Researcher: A glutamate sits in a short loop between two helical stretches of our target, a GIY-YIG domain-containing protein from Paenibacillus.

The target sequence is: MADWSRVLPFTPESAELIPEEIGIFVFLTKQLDNRMYKVIYVEQTTNLRARYLDYVNGEEPYLLEHAINYRYVVEPKQEARDAEEKLVLTEGSPTLNLIKNGALSIN

The starting nanobody is: QVQLQESGGGLVQAGGSLRLSCAVSGITLEVNAMYWYRQAPGKQRELVAIITKRGTARYADSAKGRFTISRDNTKNTVYLQMDNLKPEDTAVYYCNAVLNFKKYWGQGTQVTVSS

A model of the two together, with the target as the first chain:
């Protein structure tokens, strides 16, 4: 469906490459032994670059501790963003989303 | 340069209250999240509360319902109101900020809760 970015390292330097557009972030572990990534967080945002700077400045401490990589997609249509987010939530069961929704506890 | 200074700790009886303060310089609270951590003797430092740049608070389970994080942007100061204190809340309390992946810590303030 979406034209996702390549997998990118979660670093401060990446911020300059991220467009100031509406879209979706997916945060990932390091690559697993099976060459796949575990999704730990998905979030829509009205400004991908501004939100990335929030993450590097500690707005989501779980991401600082656990995220190694990320992907993003620019998607201006809300219906398309909602559908893609739902797919990621359903297929990935991302840990931070479950914690924030009250399905898991951070301890 | 980022500097954090905690104050307001002390000795209090169980069931009592304390308000901790963290004076902040080198960052503006309106653009950064701020944290409170604590470390009891022989234990790892643990997250107690966060206040995001938008003012949203989140708490560790051990603090929910008893502790309140807040901020005063005009004083560039973060607070932790601690109510119904228990002996297990005894620890050194640290405020913390993250800027560009780097963690900055204050020197800590001791909270001691007697039974």
């Amino acid at each position: 469906m979406a034209d996702w970015s390549r997998v990118l390292p979660f670093t401060p330097e990446s911020a300059e490459l991220i467009p100031e557009e509406i879209g979706i972030f997916v945060f990932l572990t390091k690559q697993l032994d099976n060459r796949m990534y575990k999704v730990i967080y998905v979030e829509q945002t009205t400004n991908l670059r501004a939100r990335y700077l929030d993450y590097v400045n500690g707005e989501e401490p779980y991401l600082l501790e656990h995220a190694i990589n990320y992907r993003y997609v620019v998607e201006p249509k809300q219906e398309a963003r909602d559908a893609e987010e739902k797919l990621v939530l359903t297929e990935g069961s991302p840990t931070l989303n479950l914690i924030k929704n009250g399905a898991l506890s951070i301890n | 340069q980022v500097q954090l200074q905690e104050s307001g700790g002390g000795l209090v009886q169980a069931g009592g209250s304390l308000r901790l303060s963290c004076a902040v310089s080198g960052i503006t609270l309106e653009v950064n999240a701020m944290y409170w951590y604590r470390q009891a003797p022989g234990k790892q430092r643990e997250l107690v509360a966060i206040i995001t740049k938008r003012g949203t608070a989140r708490y560790a389970d051990s603090a929910k319902g008893r502790f309140t994080i807040s901020r005063d942007n005009t004083k560039n100061t973060v607070y932790l109101q601690m109510d119904n204190l228990k002996p297990e809340d005894t620890a050194v309390y640290y405020c913390n900020a993250v800027l560009n992946f780097k963690k900055y810590w204050g020197q800590g303030t001791q909270v001691t809760v007697s039974s």

How does the binder meet that glutamate?

Modeller: All structures and binding changes here come from computer prediction, not experiment. Numbering runs sequentially along each chain, without an antibody scheme. The glutamate, target E59, hydrogen-bonds to the backbones of binder A33 and K53. Binder Y35 and I50 rest against target P61, while binder F101 covers a largely nonpolar patch around target P12 and V56.

Researcher: What does Y35H/I50Q/F101D do?

Modeller: Predicted affinity decreases sharply. In the parent sequence, Y35 in CDR1, I50 in CDR2 and F101 in CDR3 all cover nonpolar target surface. The variant has no reliable pose, but polar replacements, especially a charged aspartate, plausibly suit that surface poorly.

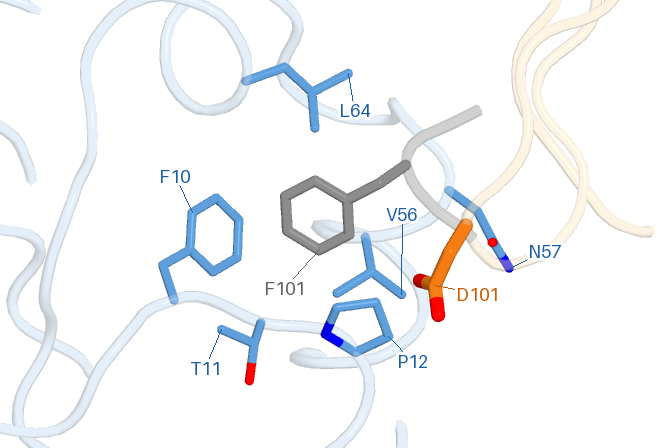
F101D laid onto the parent pose near target F10, P12 and V56, with the old side chain gray, the new one orange and target residues blue. In every panel, a dashed line is a polar contact in that particular model; the description keeps to bonds found in a majority of the models.

Researcher: And A33S/K53R/R58Y/F101L?

Modeller: There is a large decrease in predicted affinity. The mutations alter two salt-bridging residues, binder K53 opposite target D54 and binder R58 opposite target E60. With the new arrangement uncertain, none of the four can be singled out.

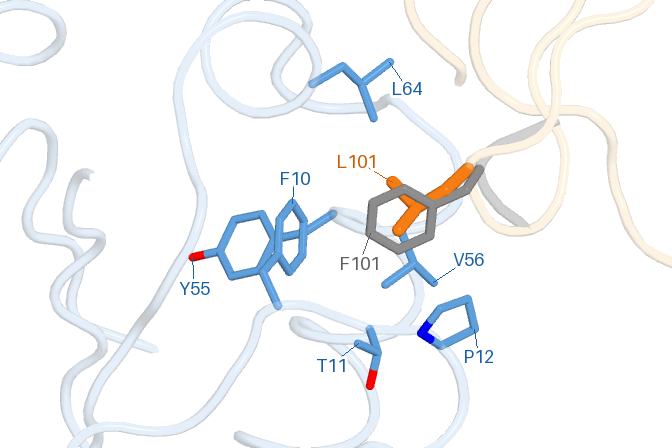
F101L with target F10, P12, V56 and L64.

Researcher: What about A33S/R58Y/L99I?

Modeller: Predicted affinity again decreases steeply, and no dependable pose emerges. Binder L99 only grazes target V56 and N57 in the parent. A33S and R58Y recur from the previous variant, but their effects remain entangled.

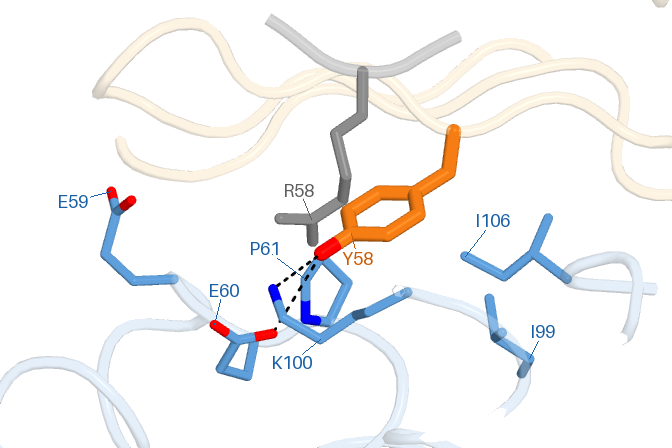
R58Y with target E59, E60, P61 and K100.

Researcher: How does N32D/T52A/N100Y fare?

Modeller: Its predicted affinity decreases greatly. Binder N32 and T52 make only glancing contacts, whereas N100 lies against target P12 and bonds through its backbone to target N57. The new contacts are unclear, though tyrosine might crowd that spot and aspartate might repel target E59.

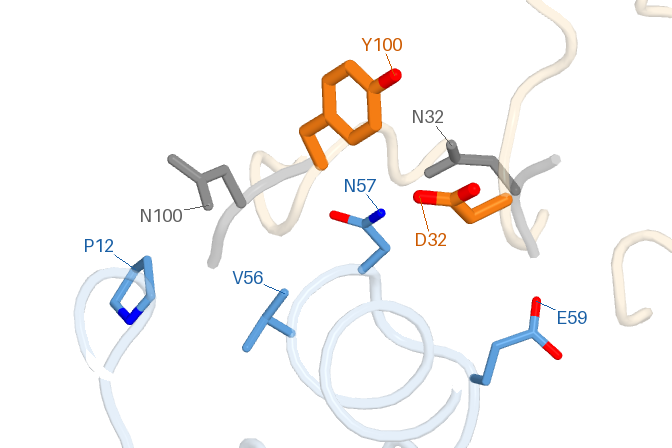
N100Y and N32D laid onto the parent pose near target P12, N57 and E59.

Researcher: And R54K/V98L/L99A?

Modeller: Predicted affinity decreases. Binder V98 fits against target N57, G58 and L64, where a longer leucine may lack room. Lysine also retains the positive charge that binder R54 holds near target R51. Without a trustworthy pose, the cause stays open.

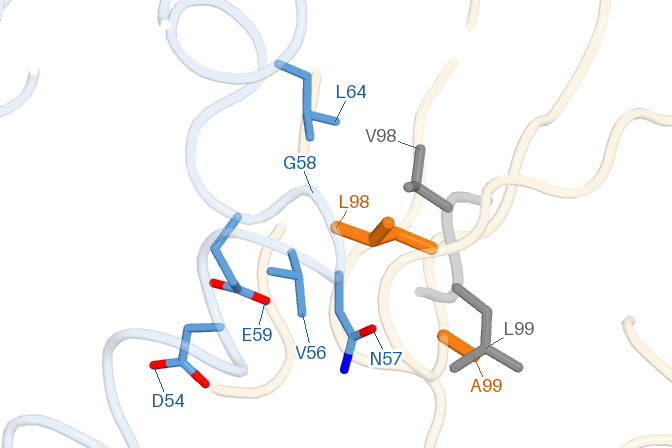
V98L and L99A laid onto the parent pose near target N57, G58 and L64.

Researcher: What happens with N32E/I50V/R54F?

Modeller: Predicted affinity decreases markedly, and the binder's placement becomes uncertain. Shortening I50 could loosen its contact with target P61, while N32E brings a negative charge toward target E59.

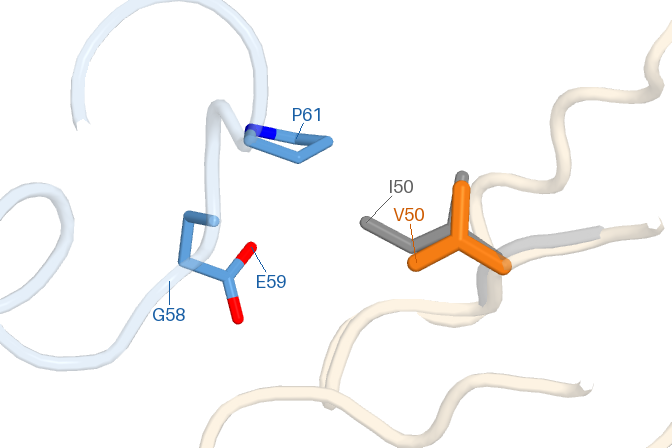
I50V laid onto the parent pose near target G58, E59 and P61.

Researcher: And Y35L/N100M/F101Y?

Modeller: This decreases predicted affinity. Leucine cannot make the hydrogen bond from binder Y35 to the backbone of target G58, and F101Y adds a hydroxyl at the nonpolar patch. Either could matter, but the new contacts are unresolved.

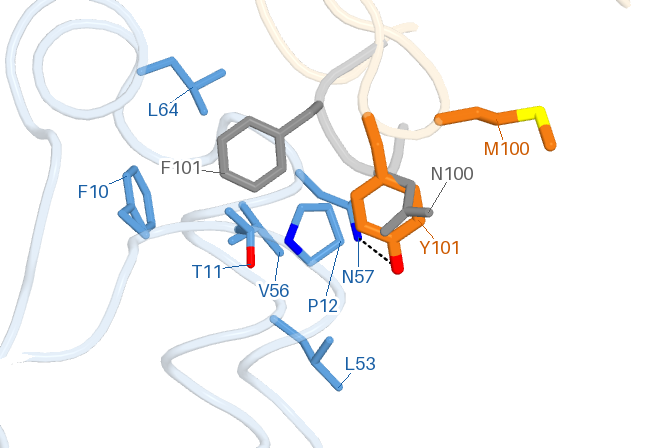
F101Y and N100M with target F10, P12, V56 and N57.

Researcher: What does A33D/Y35E/L99F give?

Modeller: A steep decrease in predicted affinity, with no settled pose. Binder A33 and Y35 face the target loop carrying E59 and E60, so two added carboxylates probably meet repulsion.

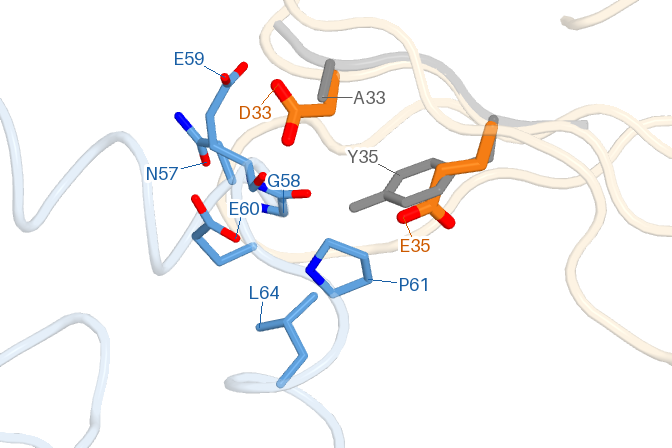
A33D and Y35E laid onto the parent pose near target G58, E59, E60 and P61.

Researcher: What about F101L alone?

Modeller: Predicted affinity increases, and this becomes the parent sequence. Leucine keeps the contacts with target F10, T11, P12 and V56 and the backbone-to-backbone hydrogen bond with V56, giving up only L64. The patch apparently needs no aromatic ring. The earlier loss involving F101L therefore seems to depend on its companion mutations.

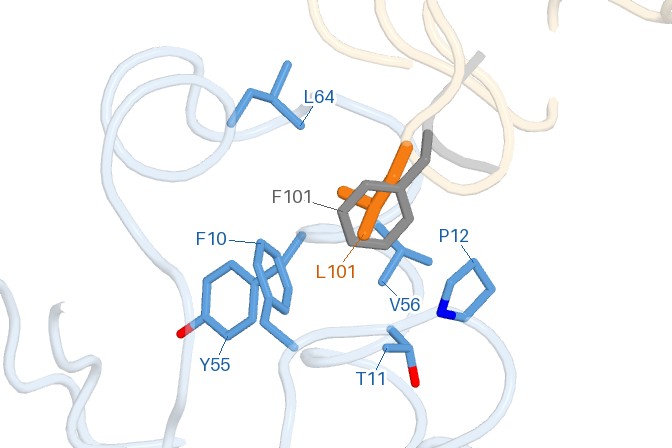
F101L with target F10, T11, P12, V56 and L64.

Researcher: From there, what does A33I/I50P/R58S/L101N do?

Modeller: Predicted affinity decreases sharply. In this parent, binder A33 pairs backbones with target N57, a close approach that isoleucine might obstruct. Proline could distort the binder's strand, serine cannot form the salt bridge to target E60, and asparagine is polar for the patch. No reliable structure distinguishes these explanations.

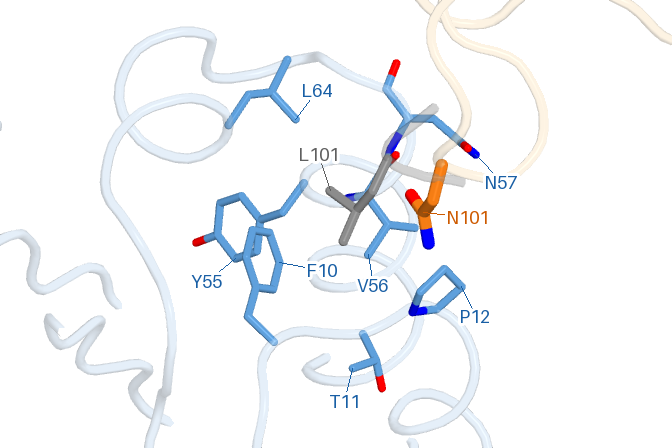
L101N laid onto the parent pose near target F10, P12 and V56.

Researcher: And A33V/K53L/L101M?

Modeller: Predicted affinity decreases heavily, leaving the pose in doubt. K53L removes the charge that pairs with target D54, and valine adds bulk where binder A33 nestles against target G58 and E59. Methionine's own effect is unknown.

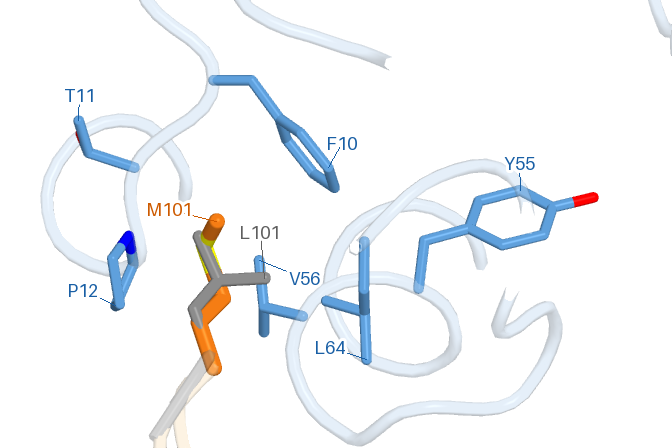
L101M with target F10, P12 and V56.

Researcher: How does Y35I/T52D/R54L/L101G compare?

Modeller: It shows a large decrease in predicted affinity and cannot be placed reliably. Glycine leaves no side chain to cover the patch. The mutations also remove the groups linking binder Y35 to target G58 and binder R54, now in a salt bridge, to target D54.

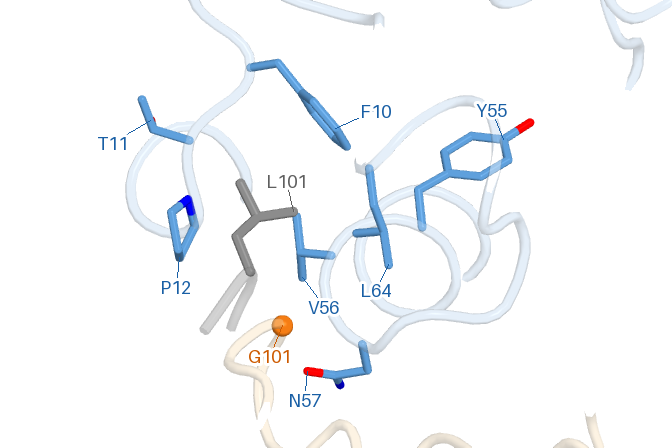
L101G laid onto the parent pose near target F10, P12 and V56.

Researcher: And N32G/R58Y/L101I?

Modeller: Predicted affinity increases, so all three enter the parent sequence. Isoleucine preserves leucine's contacts, and binder G32 only brushes target N57. R58Y trades bonds to target E59 and E60 for contact with P61, and removes a positive charge near target K100.

Elsewhere, binder T52 and the backbone of binder R54 gain hydrogen bonds to target E59, and T52 reaches P61. Binder Y35 loses its hold on target G58 and P61, and A33 its contact with E59. The grip seems to shift toward CDR2, though no single mutation can take the credit.

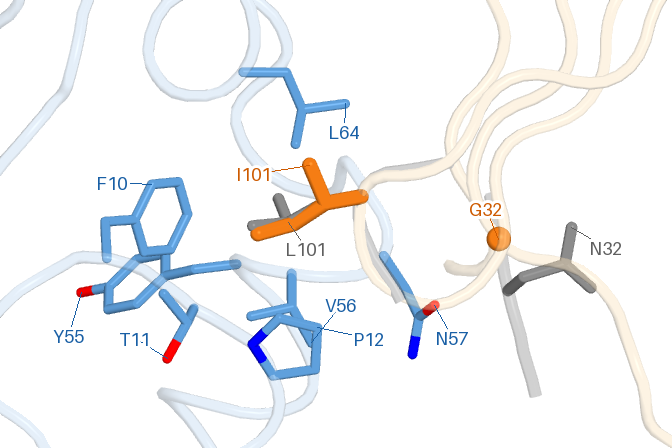
L101I and N32G with target F10, P12, V56 and N57.

Researcher: What does R54N do by itself?

Modeller: Predicted affinity decreases. Asparagine keeps the backbone bond to target E59, adds another hydrogen bond there and avoids the like charge of target R51. However, it loses the salt bridge to target D54, which appears to be worth more.

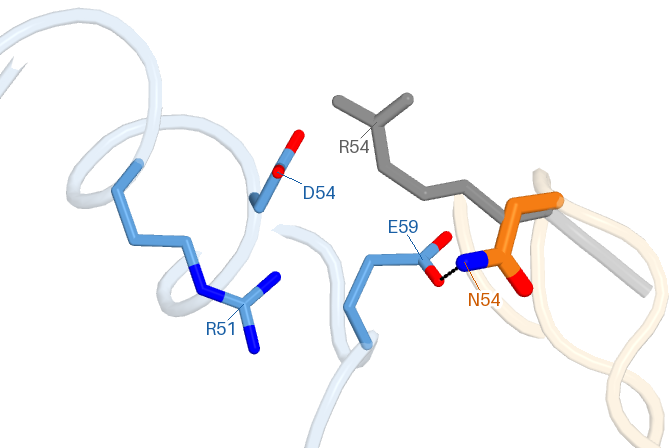
R54N with target R51, D54 and E59.

Researcher: And Y35R/R54L/N100S?

Modeller: The decrease in predicted affinity is large, with no clear pose. Leucine also forfeits the bridge to target D54. Serine may offer target P12 less contact, and arginine puts a charge where binder Y35 skims target P61 and L64.

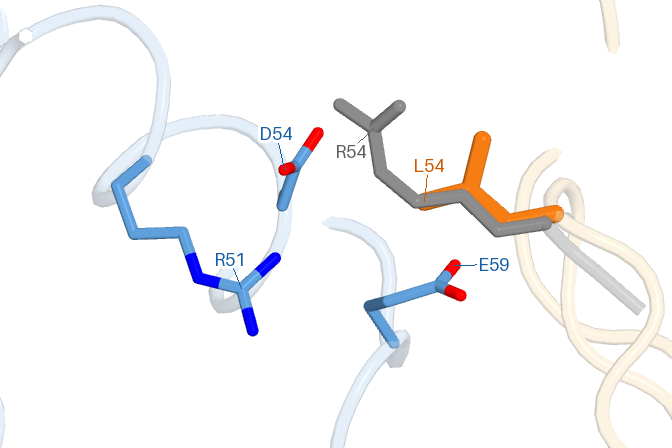
R54L with target R51, D54 and E59.

Researcher: What about I50F alone?

Modeller: Predicted affinity decreases greatly. Binder I50 shares target P61 with binder T52 and Y58, so a phenyl ring probably overcrowds that cluster, although the variant's geometry is uncertain.

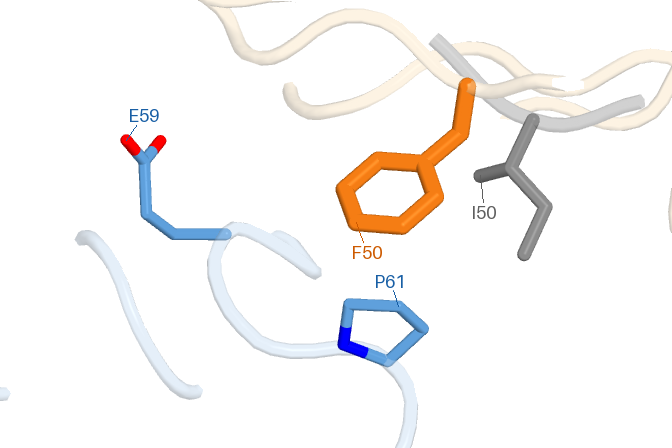
I50F with target E59 and P61.

Researcher: How does A33S/N100D/I101L fare?

Modeller: Predicted affinity decreases steeply, and the pose is unresolved. Leucine at 101 suits an earlier parent, so suspicion falls on the others. Serine may disturb the close fit against target N57 and G58, and aspartate puts a charge beside target P12.

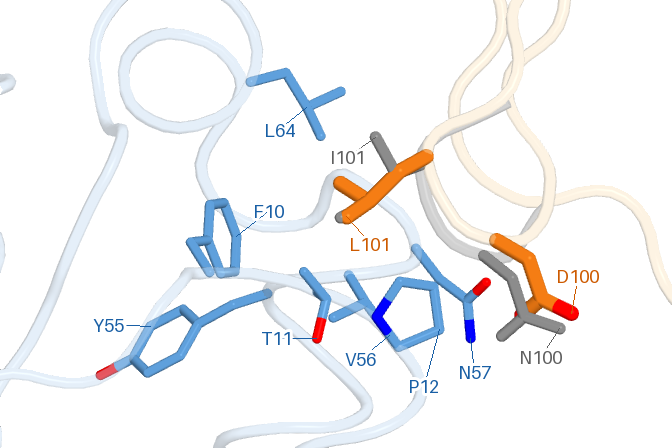
I101L and N100D with target P12, V56 and N57.

Researcher: And K103A?

Modeller: This sharply decreases predicted affinity. Binder K103 in CDR3 forms a salt bridge with target E65, which alanine cannot make. No convincing pose remains, suggesting that this pair helps anchor the loop.

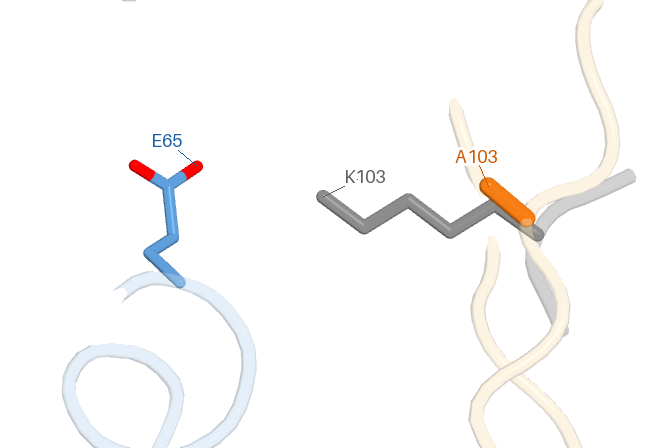
K103A with target E65.

Researcher: What does L29S/E30R/K53R/K103R do?

Modeller: Predicted affinity increases, and all four are kept. Binder R103 preserves the bridge to target E65. Position 53 exchanges a backbone bond to target E59 for contact with N57. Binder positions 29 and 30 make no lasting contact before or after. Extra positive charge may suit this acidic site, but the contacts do not clearly explain the gain.

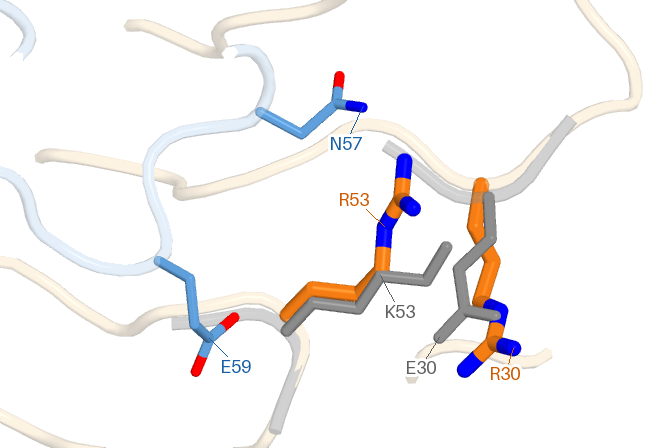
K53R and E30R with target N57 and E59.

Researcher: Which design is best overall?

Modeller: That variant, with a confidently modelled interface and a large increase in predicted affinity over the start. It carries L29S/E30R/N32G/K53R/R58Y/F101I/K103R.

Its sequence is: QVQLQESGGGLVQAGGSLRLSCAVSGITSRVGAMYWYRQAPGKQRELVAIITRRGTAYYADSAKGRFTISRDNTKNTVYLQMDNLKPEDTAVYYCNAVLNIKRYWGQGTQVTVSS

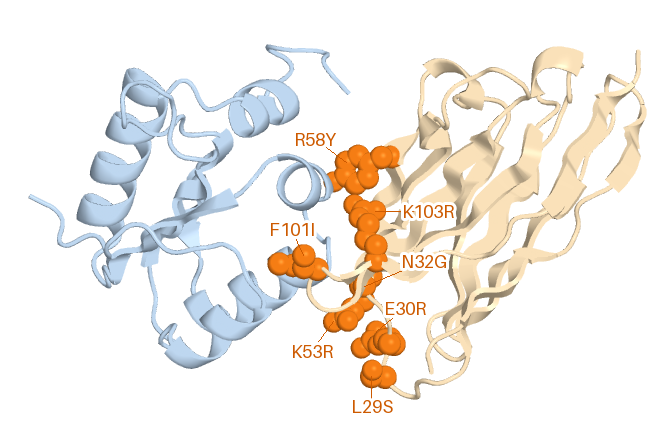
The final complex, with the target pale blue, the binder pale orange and side chains that differ from the start as orange spheres.

Researcher: What does this target want from a binder?

Modeller: The predictions favor a branched aliphatic side chain at binder 101 against target P12 and V56, arginine at 54 facing target D54, and lysine or arginine at 103 facing target E65. They also favor isoleucine over phenylalanine at 50, against target P61. Single mutations support the importance of each of these positions.

Less directly, they favor binder T52 and Y58 around target E59 and P61, and retaining binder A33, V98 and N100 around target N57. Every variant that enlarges A33 loses predicted affinity, though always alongside other mutations. The predictions argue against crowding these close contacts, placing acidic residues opposite the acidic loop, removing either salt bridge, or making position 101 polar or tiny.